The target, a thioredoxin-like fold domain-containing protein from the Terrabacteria group: MTETAAPVFALLTQDDCPQCTRLKRMLEQPLRGRFTDQIQVVHRQEHPGAFSELTAQHGIRSTPALLHLASGRLLTETGSLGEVSAFLNSAVSAS

The starting binder, a nanobody: EVQLVESGGGLVQPGRSLTLSCAASGFPARFNEMGWYRQAPGKQRELVAAIDGRIIRYADSVKGRFTISRDNAKNSIYLQMNSLRPEDTALYYCARKWVGLSGKTIFVWGQGTQVTVSS

The two are predicted to dock like this:
């Protein structure tokens, strides 16, 4: 039996999405990859089934979207480093 | 924590049927591609069947004989194996497939359940 940490978040993306590219760069560079092991990417064209299940269940209508999987908390306004950082930190630790 | 627990393997005669089960914990299985893979001695591990939401794929060698399914209430996937042949003999693994932030595909594997098809 292998114990493997589950991702804490999903990042929903799709093709032709400049904001998705910007968010990924934000997560890698200013945030220093601190959340890399905790984020599962669900790309519409690559995993359309999982994408459809997540968007239907959580009312997600745009990409990119960050979703905290356990609670269903959703961030769709991802242009601010401060808001993205606060969202991710509050879900991983007590804020 | 994610865990995958397989069951249902065994020794069966050619032409018979077997059902494999995989119970997932630590995540809702419907949010990921799940699948069955198999590895025969001396061979590479190969896809048998995958399920992604309602989208199902099979290896050519098992189409028409094997059926993958998912029960969301039990957070489990299944592989119904009919008309088993000696070449289906392998260690069968349940897998969860996800993509990390770097674009790298990550598999979470069960320990495997042996299926042996022999006279």
């Amino acid at each position: 039996m292998t114990e493997t940490a589950a991702p804490v978040f999903a990042l929903l993306t799709q093709d032709d999405c400049p904001q998705c590219t910007r968010l990924k760069r934000m997560l890698e560079q200013p945030l220093r990859g601190r959340f890399t092991d905790q984020i599962q990417v669900v790309h519409r064209q690559e995993h359309p089934g999982a994408f459809s299940e997540l968007t239907a269940q959580h009312g997600i209508r745009s990409t990119p979207a960050l979703l905290h999987l356990a609670s269903g908390r959703l961030l769709t306004e991802t242009g601010s480093l401060g808001e993205v950082s606060a969202f991710l930190n509050s879900a991983v630790s007590a804020s | 924590e994610v865990q995958l627990v397989e069951s249902g393997g065994g020794l069966v005669q050619p032409g018979r049927s077997l059902t494999l089960s995989c119970a997932a914990s630590g995540f809702p299985a419907r949010f990921n591609e799940m699948g069955w893979y198999r590895q025969a001695p001396g061979k590479q591990r190969e896809l048998v069947a995958a399920i992604d939401g309602r989208i199902i794929r099979y290896a050519d060698s098992v189409k028409g004989r094997f059926t993958i399914s998912r029960d969301n209430a039990k957070n489990s996937i299944y592989l119904q194996m009919n008309s088993l042949r000696p070449e289906d003999t392998a260690l069968y693994y349940c897998a969860r497939k996800w993509v990390g932030l770097s674009g790298k595909t990550i598999f979470v594997w069960g320990q495997g359940t042996q299926v042996t098809v022999s006279s």

The site spans the target's N-terminal segment, a strand running through Q40 and V41, and the loop and helix from E46 to H58. At the start, the binder's CDR1 lies against that helix, CDR2 meets its beginning around target P48, and CDR3 pairs with the strand. Numbering is sequential along each chain and follows no antibody scheme.

All structures and binding outcomes here are computed; none has been measured. Each mutant is made from and compared with the reference, the best design up to that point.

## Mutant 1: F31Y

F31Y, in CDR1, increases predicted affinity. The tyrosine keeps the phenylalanine's packing against target E53, L54 and Q57 and adds a hydrogen bond to target H58. Binder R70 also forms a salt bridge with target E53. The hydroxyl probably helps by giving an already well-seated ring a polar partner. This mutant becomes the reference.

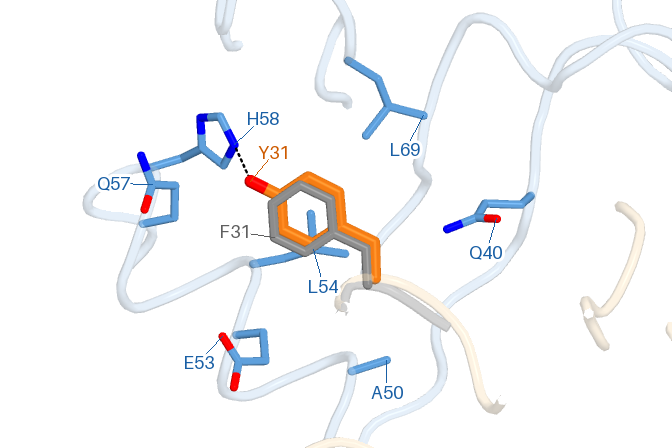
F31Y, with the old side chain in gray, the new one in orange and target residues, including E53, L54, Q57 and H58, in blue. In every panel, a dashed line is a polar contact in that particular model; some don't hold up in repeat predictions, and the text doesn't count them.

## Mutant 2: G26D

G26D leaves predicted binding essentially unchanged. Neither residue at this CDR1 position makes lasting contact with the target, which may be why the charge is tolerated. Other contacts shift both ways: binder R96 and V108 engage target A5, for example, while binder V2 loses its backbone hydrogen bond to target T4. The edit is not kept.

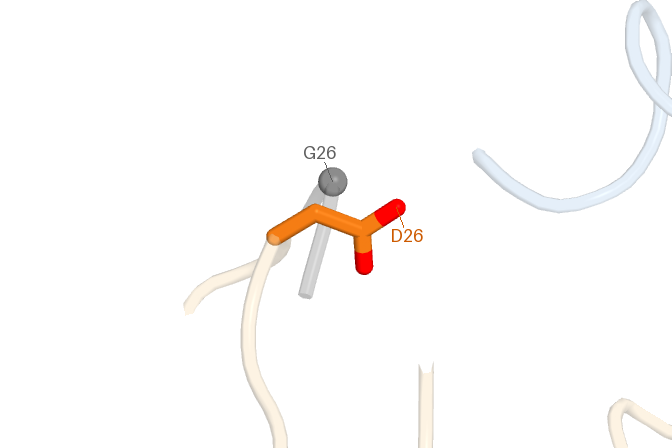
G26D, with no target residue near enough to be drawn.

## Mutant 3: V99L

In CDR3, V99L is expected to help. The backbone hydrogen bond to target V41 persists, and the longer side chain now rests against target V41 and E46, plausibly adding packing that valine cannot reach. Among other shifts, binder R96 gains a hydrogen bond to target Q40 and binder R70 loses its salt bridge. The reference is now F31Y+V99L.

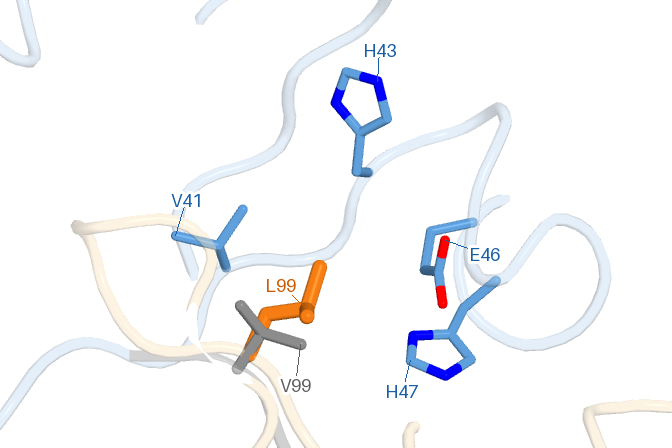
V99L beside target V41, H43, E46 and H47.

## Mutant 4: F27I

F27I brings a large predicted loss and is set aside. Isoleucine at this CDR1 position still touches target P7 and adds target L69. However, binder V2 lets go of target T4, and binder E33 loses its hydrogen bond to target H47. Replacing a flat ring with a branched side chain may reseat the loop at the expense of those contacts.

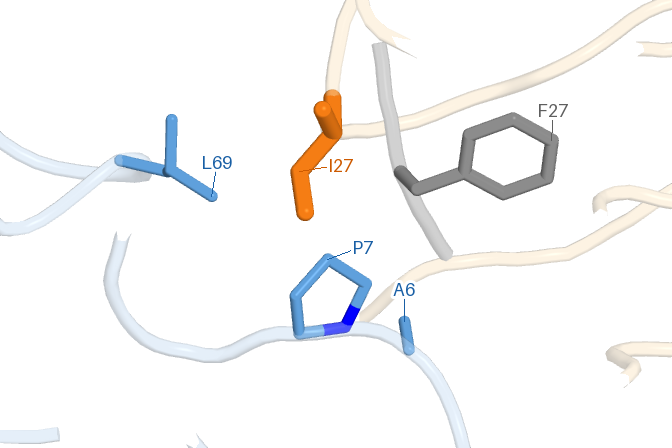
F27I with target A6, P7 and L69.

## Mutant 5: L99I

With L99I, predicted affinity decreases. The backbone still bonds to target V41, but the side chain leaves target V41 and E46 for H47. Isoleucine, like the original valine, branches next to the backbone, so leucine's advantage over both seems to lie in carrying its bulk farther out. L99 stays.

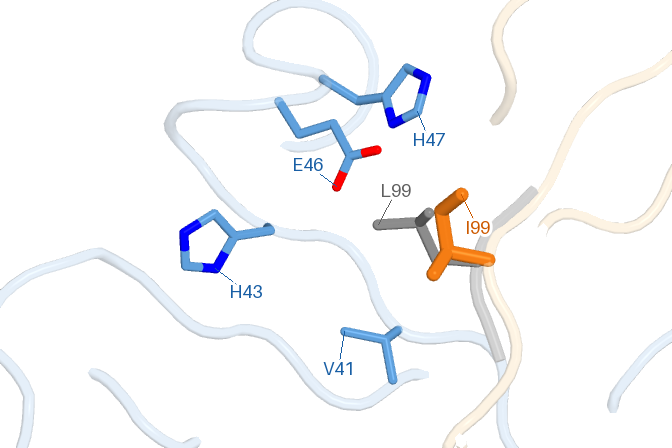
L99I among target V41, H43, E46 and H47.

## Mutant 6: D52T

The D52T mutant is far less likely to bind, by the model, and has no reliable placement on the target. In the reference, this CDR2 aspartate lies against target H47 and G49 and hydrogen-bonds to the backbone of G49 and A50. A carboxylate suits the exposed amides at the start of a helix, a role that neutral threonine probably cannot fill. D52 is retained.

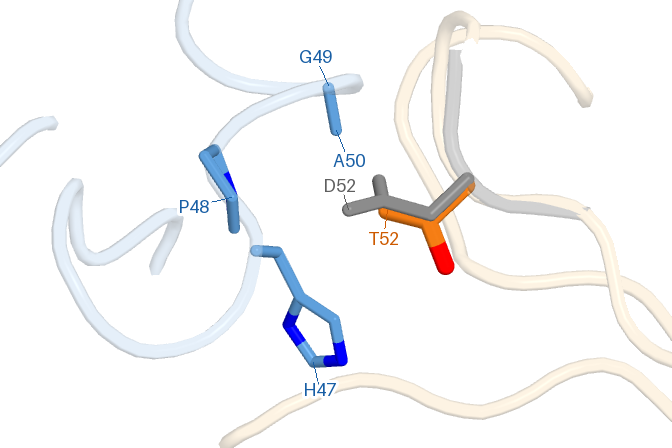
D52T laid onto the reference pose, with target H47, P48, G49 and A50.

## Mutant 7: W98V

W98V is predicted to boost binding. The much smaller CDR3 side chain keeps the contact with target Q40 and picks up target M1, while binder L101 settles against target V41. One reading is that tryptophan is too bulky to let the loop lie comfortably along the strand. The edit is carried forward, making the reference F31Y+W98V+V99L.

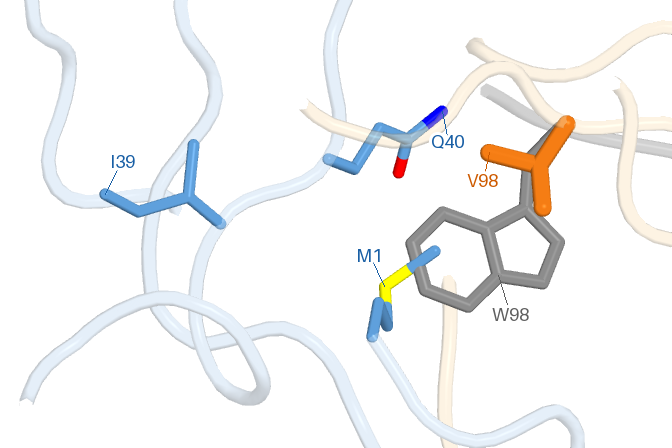
W98V next to target M1, I39 and Q40.

## Mutant 8: V98D

Predicted affinity falls sharply with V98D. Where valine sits against target M1 and Q40, aspartate only grazes Q40. Binder N32 and R96 both lose their hydrogen bonds to that glutamine, and binder F27 leaves target P7. A negative charge here probably disturbs the polar network around target Q40, perhaps by competing for binder R96. The reference keeps valine.

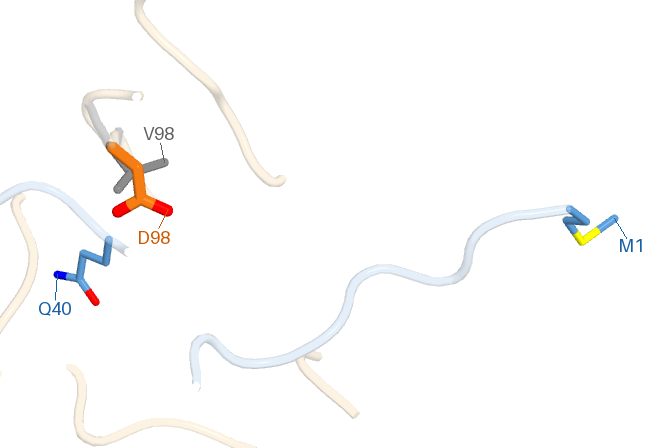
V98D with target M1 and Q40.

## Mutant 9: I55D

I55D, in CDR2, is expected to hurt badly and is dropped. The isoleucine rests on target P48, whose ring offers a nonpolar surface poorly suited to a carboxylate. The new charge might also repel binder D52. Both explanations are tentative, because the mutant yields no dependable bound structure to inspect.

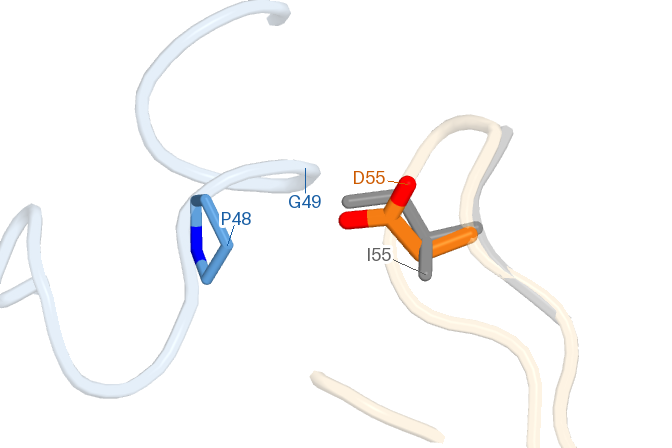
I55D superimposed on the reference pose, beside target P48 and G49.

## Mutant 10: R30Y

R30Y is predicted to diminish binding greatly. This CDR1 arginine only brushes target A50, E53 and Q57, whereas tyrosine presses against E53. Some contacts appear elsewhere, but the backbone hydrogen bonds from binder V2 to target T4 and binder Y31 to target Q40 disappear, as does binder F27's contact with target P7. The ring may displace CDR1, and losing a positive charge near target E53 could add to the cost. R30 remains.

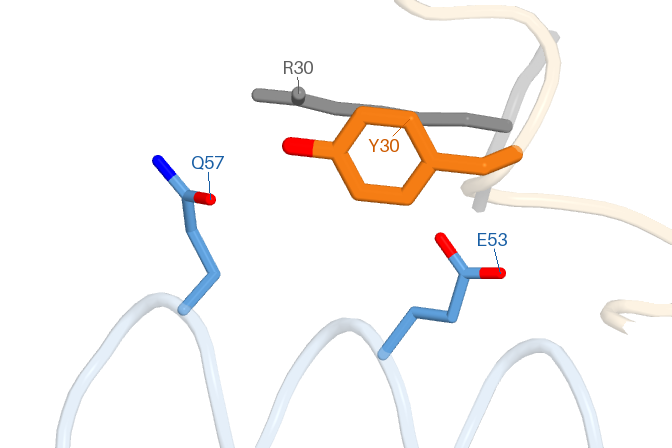
R30Y near target E53 and Q57.

## Mutant 11: V98A

V98A makes no appreciable difference to predicted affinity, so the reference stands. Alanine gives up valine's packing on target M1 and Q40, retaining only a glancing contact with M1. That packing therefore seems dispensable. Taken with tryptophan and aspartate, the result suggests that binder position 98 mainly needs to be small and uncharged.

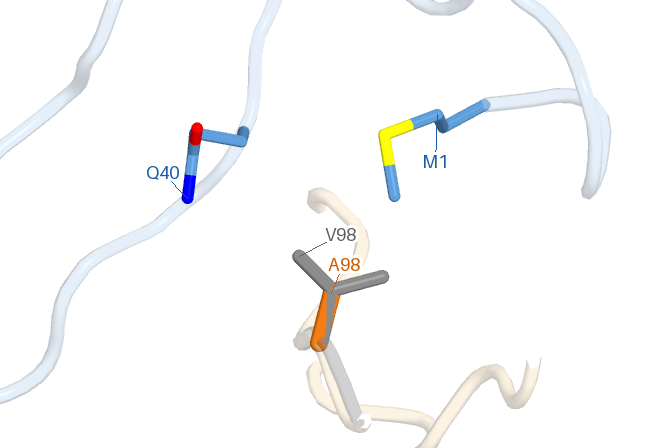
V98A alongside target M1 and Q40.

## Mutant 12: E33N

A large predicted loss follows E33N, in CDR1. Glutamate both hydrogen-bonds to target H47 and lies against it, while the shorter, neutral asparagine scarcely reaches it. Binder L99 moves against that histidine, and binder V98 loses contact with target Q40. Glutamate's length, its charge or both probably matter, and it stays in the reference.

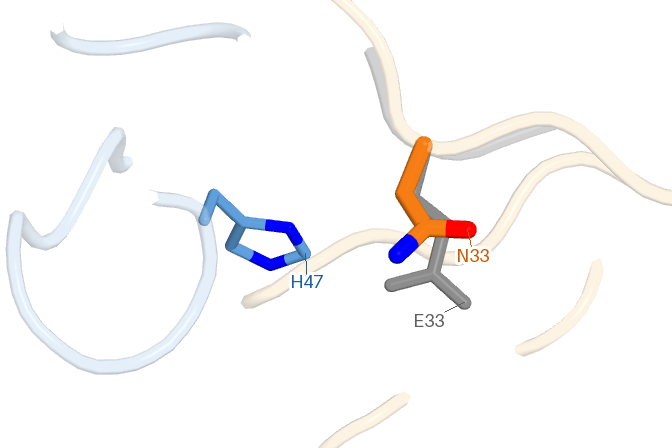
E33N beside target H47.

## Mutant 13: F27W

By the model, F27W makes the nanobody much less likely to bind. Tryptophan keeps the contact with target P7 and extends to Q40 and L69. Yet binder Y31 and R96 lose their hydrogen bonds to target Q40, and binder E33 loses its bond to target H47. The larger ring appears to crowd a polar arrangement worth more than the added packing. F27 is kept.

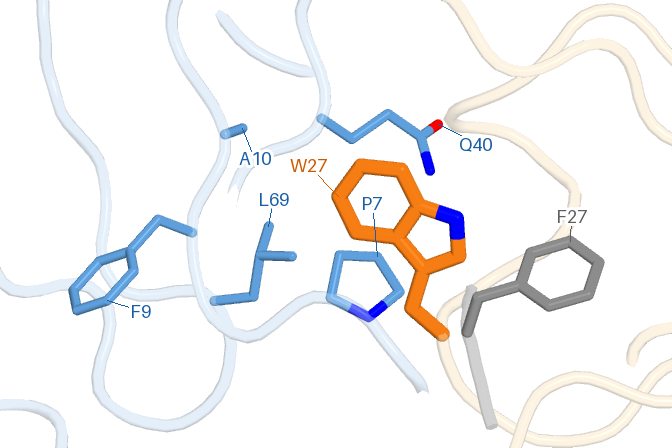
F27W with target P7, F9, A10, Q40 and L69.

## Mutant 14: I55V

I55V decreases predicted affinity steeply and is not adopted. Valine is only one carbon smaller, but it no longer holds contact with target P48. Hydrogen bonds from binder N32 to target Q40 and binder E33 to target H47 also go, along with binder F27's packing. Together with I55D, this suggests that the position needs reach as well as nonpolar character.

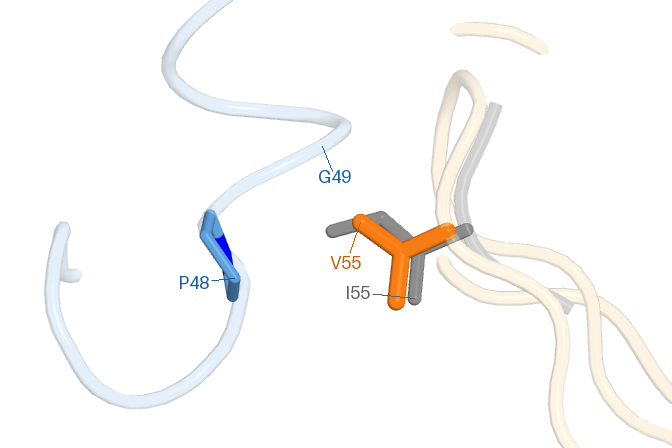
I55V with target P48 and G49.

## Mutant 15: G100D

Predicted binding holds about level with G100D. Glycine and aspartate alike make only marginal contact with target V41, although neighbouring binder L101 loses its packing on target I39. This CDR3 position seems to have room for a charged side chain without offering it a partner. The reference is unchanged.

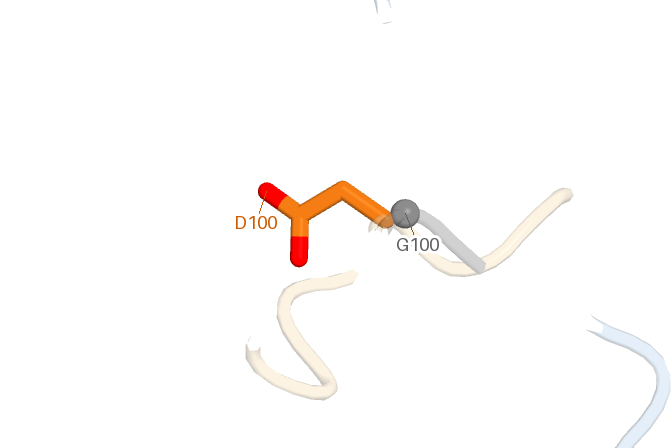
G100D, with no target residue within drawing distance.

## Mutant 16: G53T

G53T is expected to hurt severely, and the mutant cannot be placed on the target with confidence. In the reference, this CDR2 glycine lightly touches target G49, A50 and E53. Threonine may not fit so near the helix, or it may disfavor a backbone shape that positions binder D52. Glycine stays.

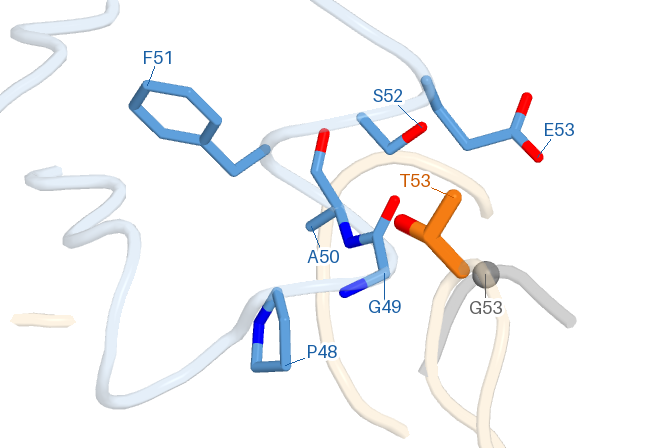
G53T laid onto the reference pose, with the target stretch from P48 to E53.

## The final design and what the target favors

The best design overall is mutant 7, F31Y+W98V+V99L. Its predicted binding is far better than that of the starting nanobody, and its interface is modelled with confidence.

Its sequence: EVQLVESGGGLVQPGRSLTLSCAASGFPARYNEMGWYRQAPGKQRELVAAIDGRIIRYADSVKGRFTISRDNAKNSIYLQMNSLRPEDTALYYCARKVLGLSGKTIFVWGQGTQVTVSS

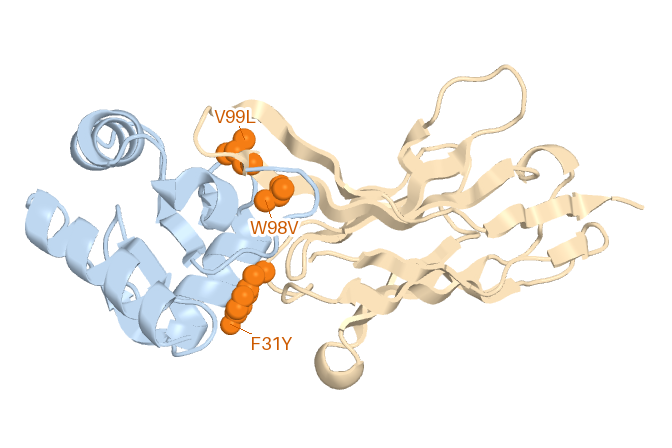
The whole final complex, with the target in pale blue, the binder in pale orange and the side chains that differ from the start as orange spheres.

Along the target helix, the predictions favor tyrosine at binder position 31, packing against target E53 and L54 and hydrogen-bonding to H58. At the start of the helix they favor a closely fitted group: binder E33 for target H47, binder D52 for the backbone of target G49 and A50, glycine at binder position 53, and binder I55 for target P48. Every edit tried in this group gives a large predicted loss.

Along the strand, they favor leucine at binder position 99, paired through its backbone with target V41, and a small, uncharged residue at binder position 98. Binder N32, R96 and the Y31 backbone hydrogen-bond to target Q40, and binder F27 covers target P7. Binder L101 fills a largely nonpolar patch of target L27, T36, I39 and V41, while binder E1, V2, I106 and V108 meet the target's N-terminus, though no edit tests those side chains or L101.

In the binder, the predictions argue against negative charge at 55 or 98, tryptophan at 98, branching next to the backbone at 99, tyrosine in place of R30, and isoleucine or tryptophan in place of F27. Aspartate at 26 or 100 is tolerated without predicted benefit. Overall, they favor added packing only where the hydrogen bonds to target Q40 and H47 stay intact.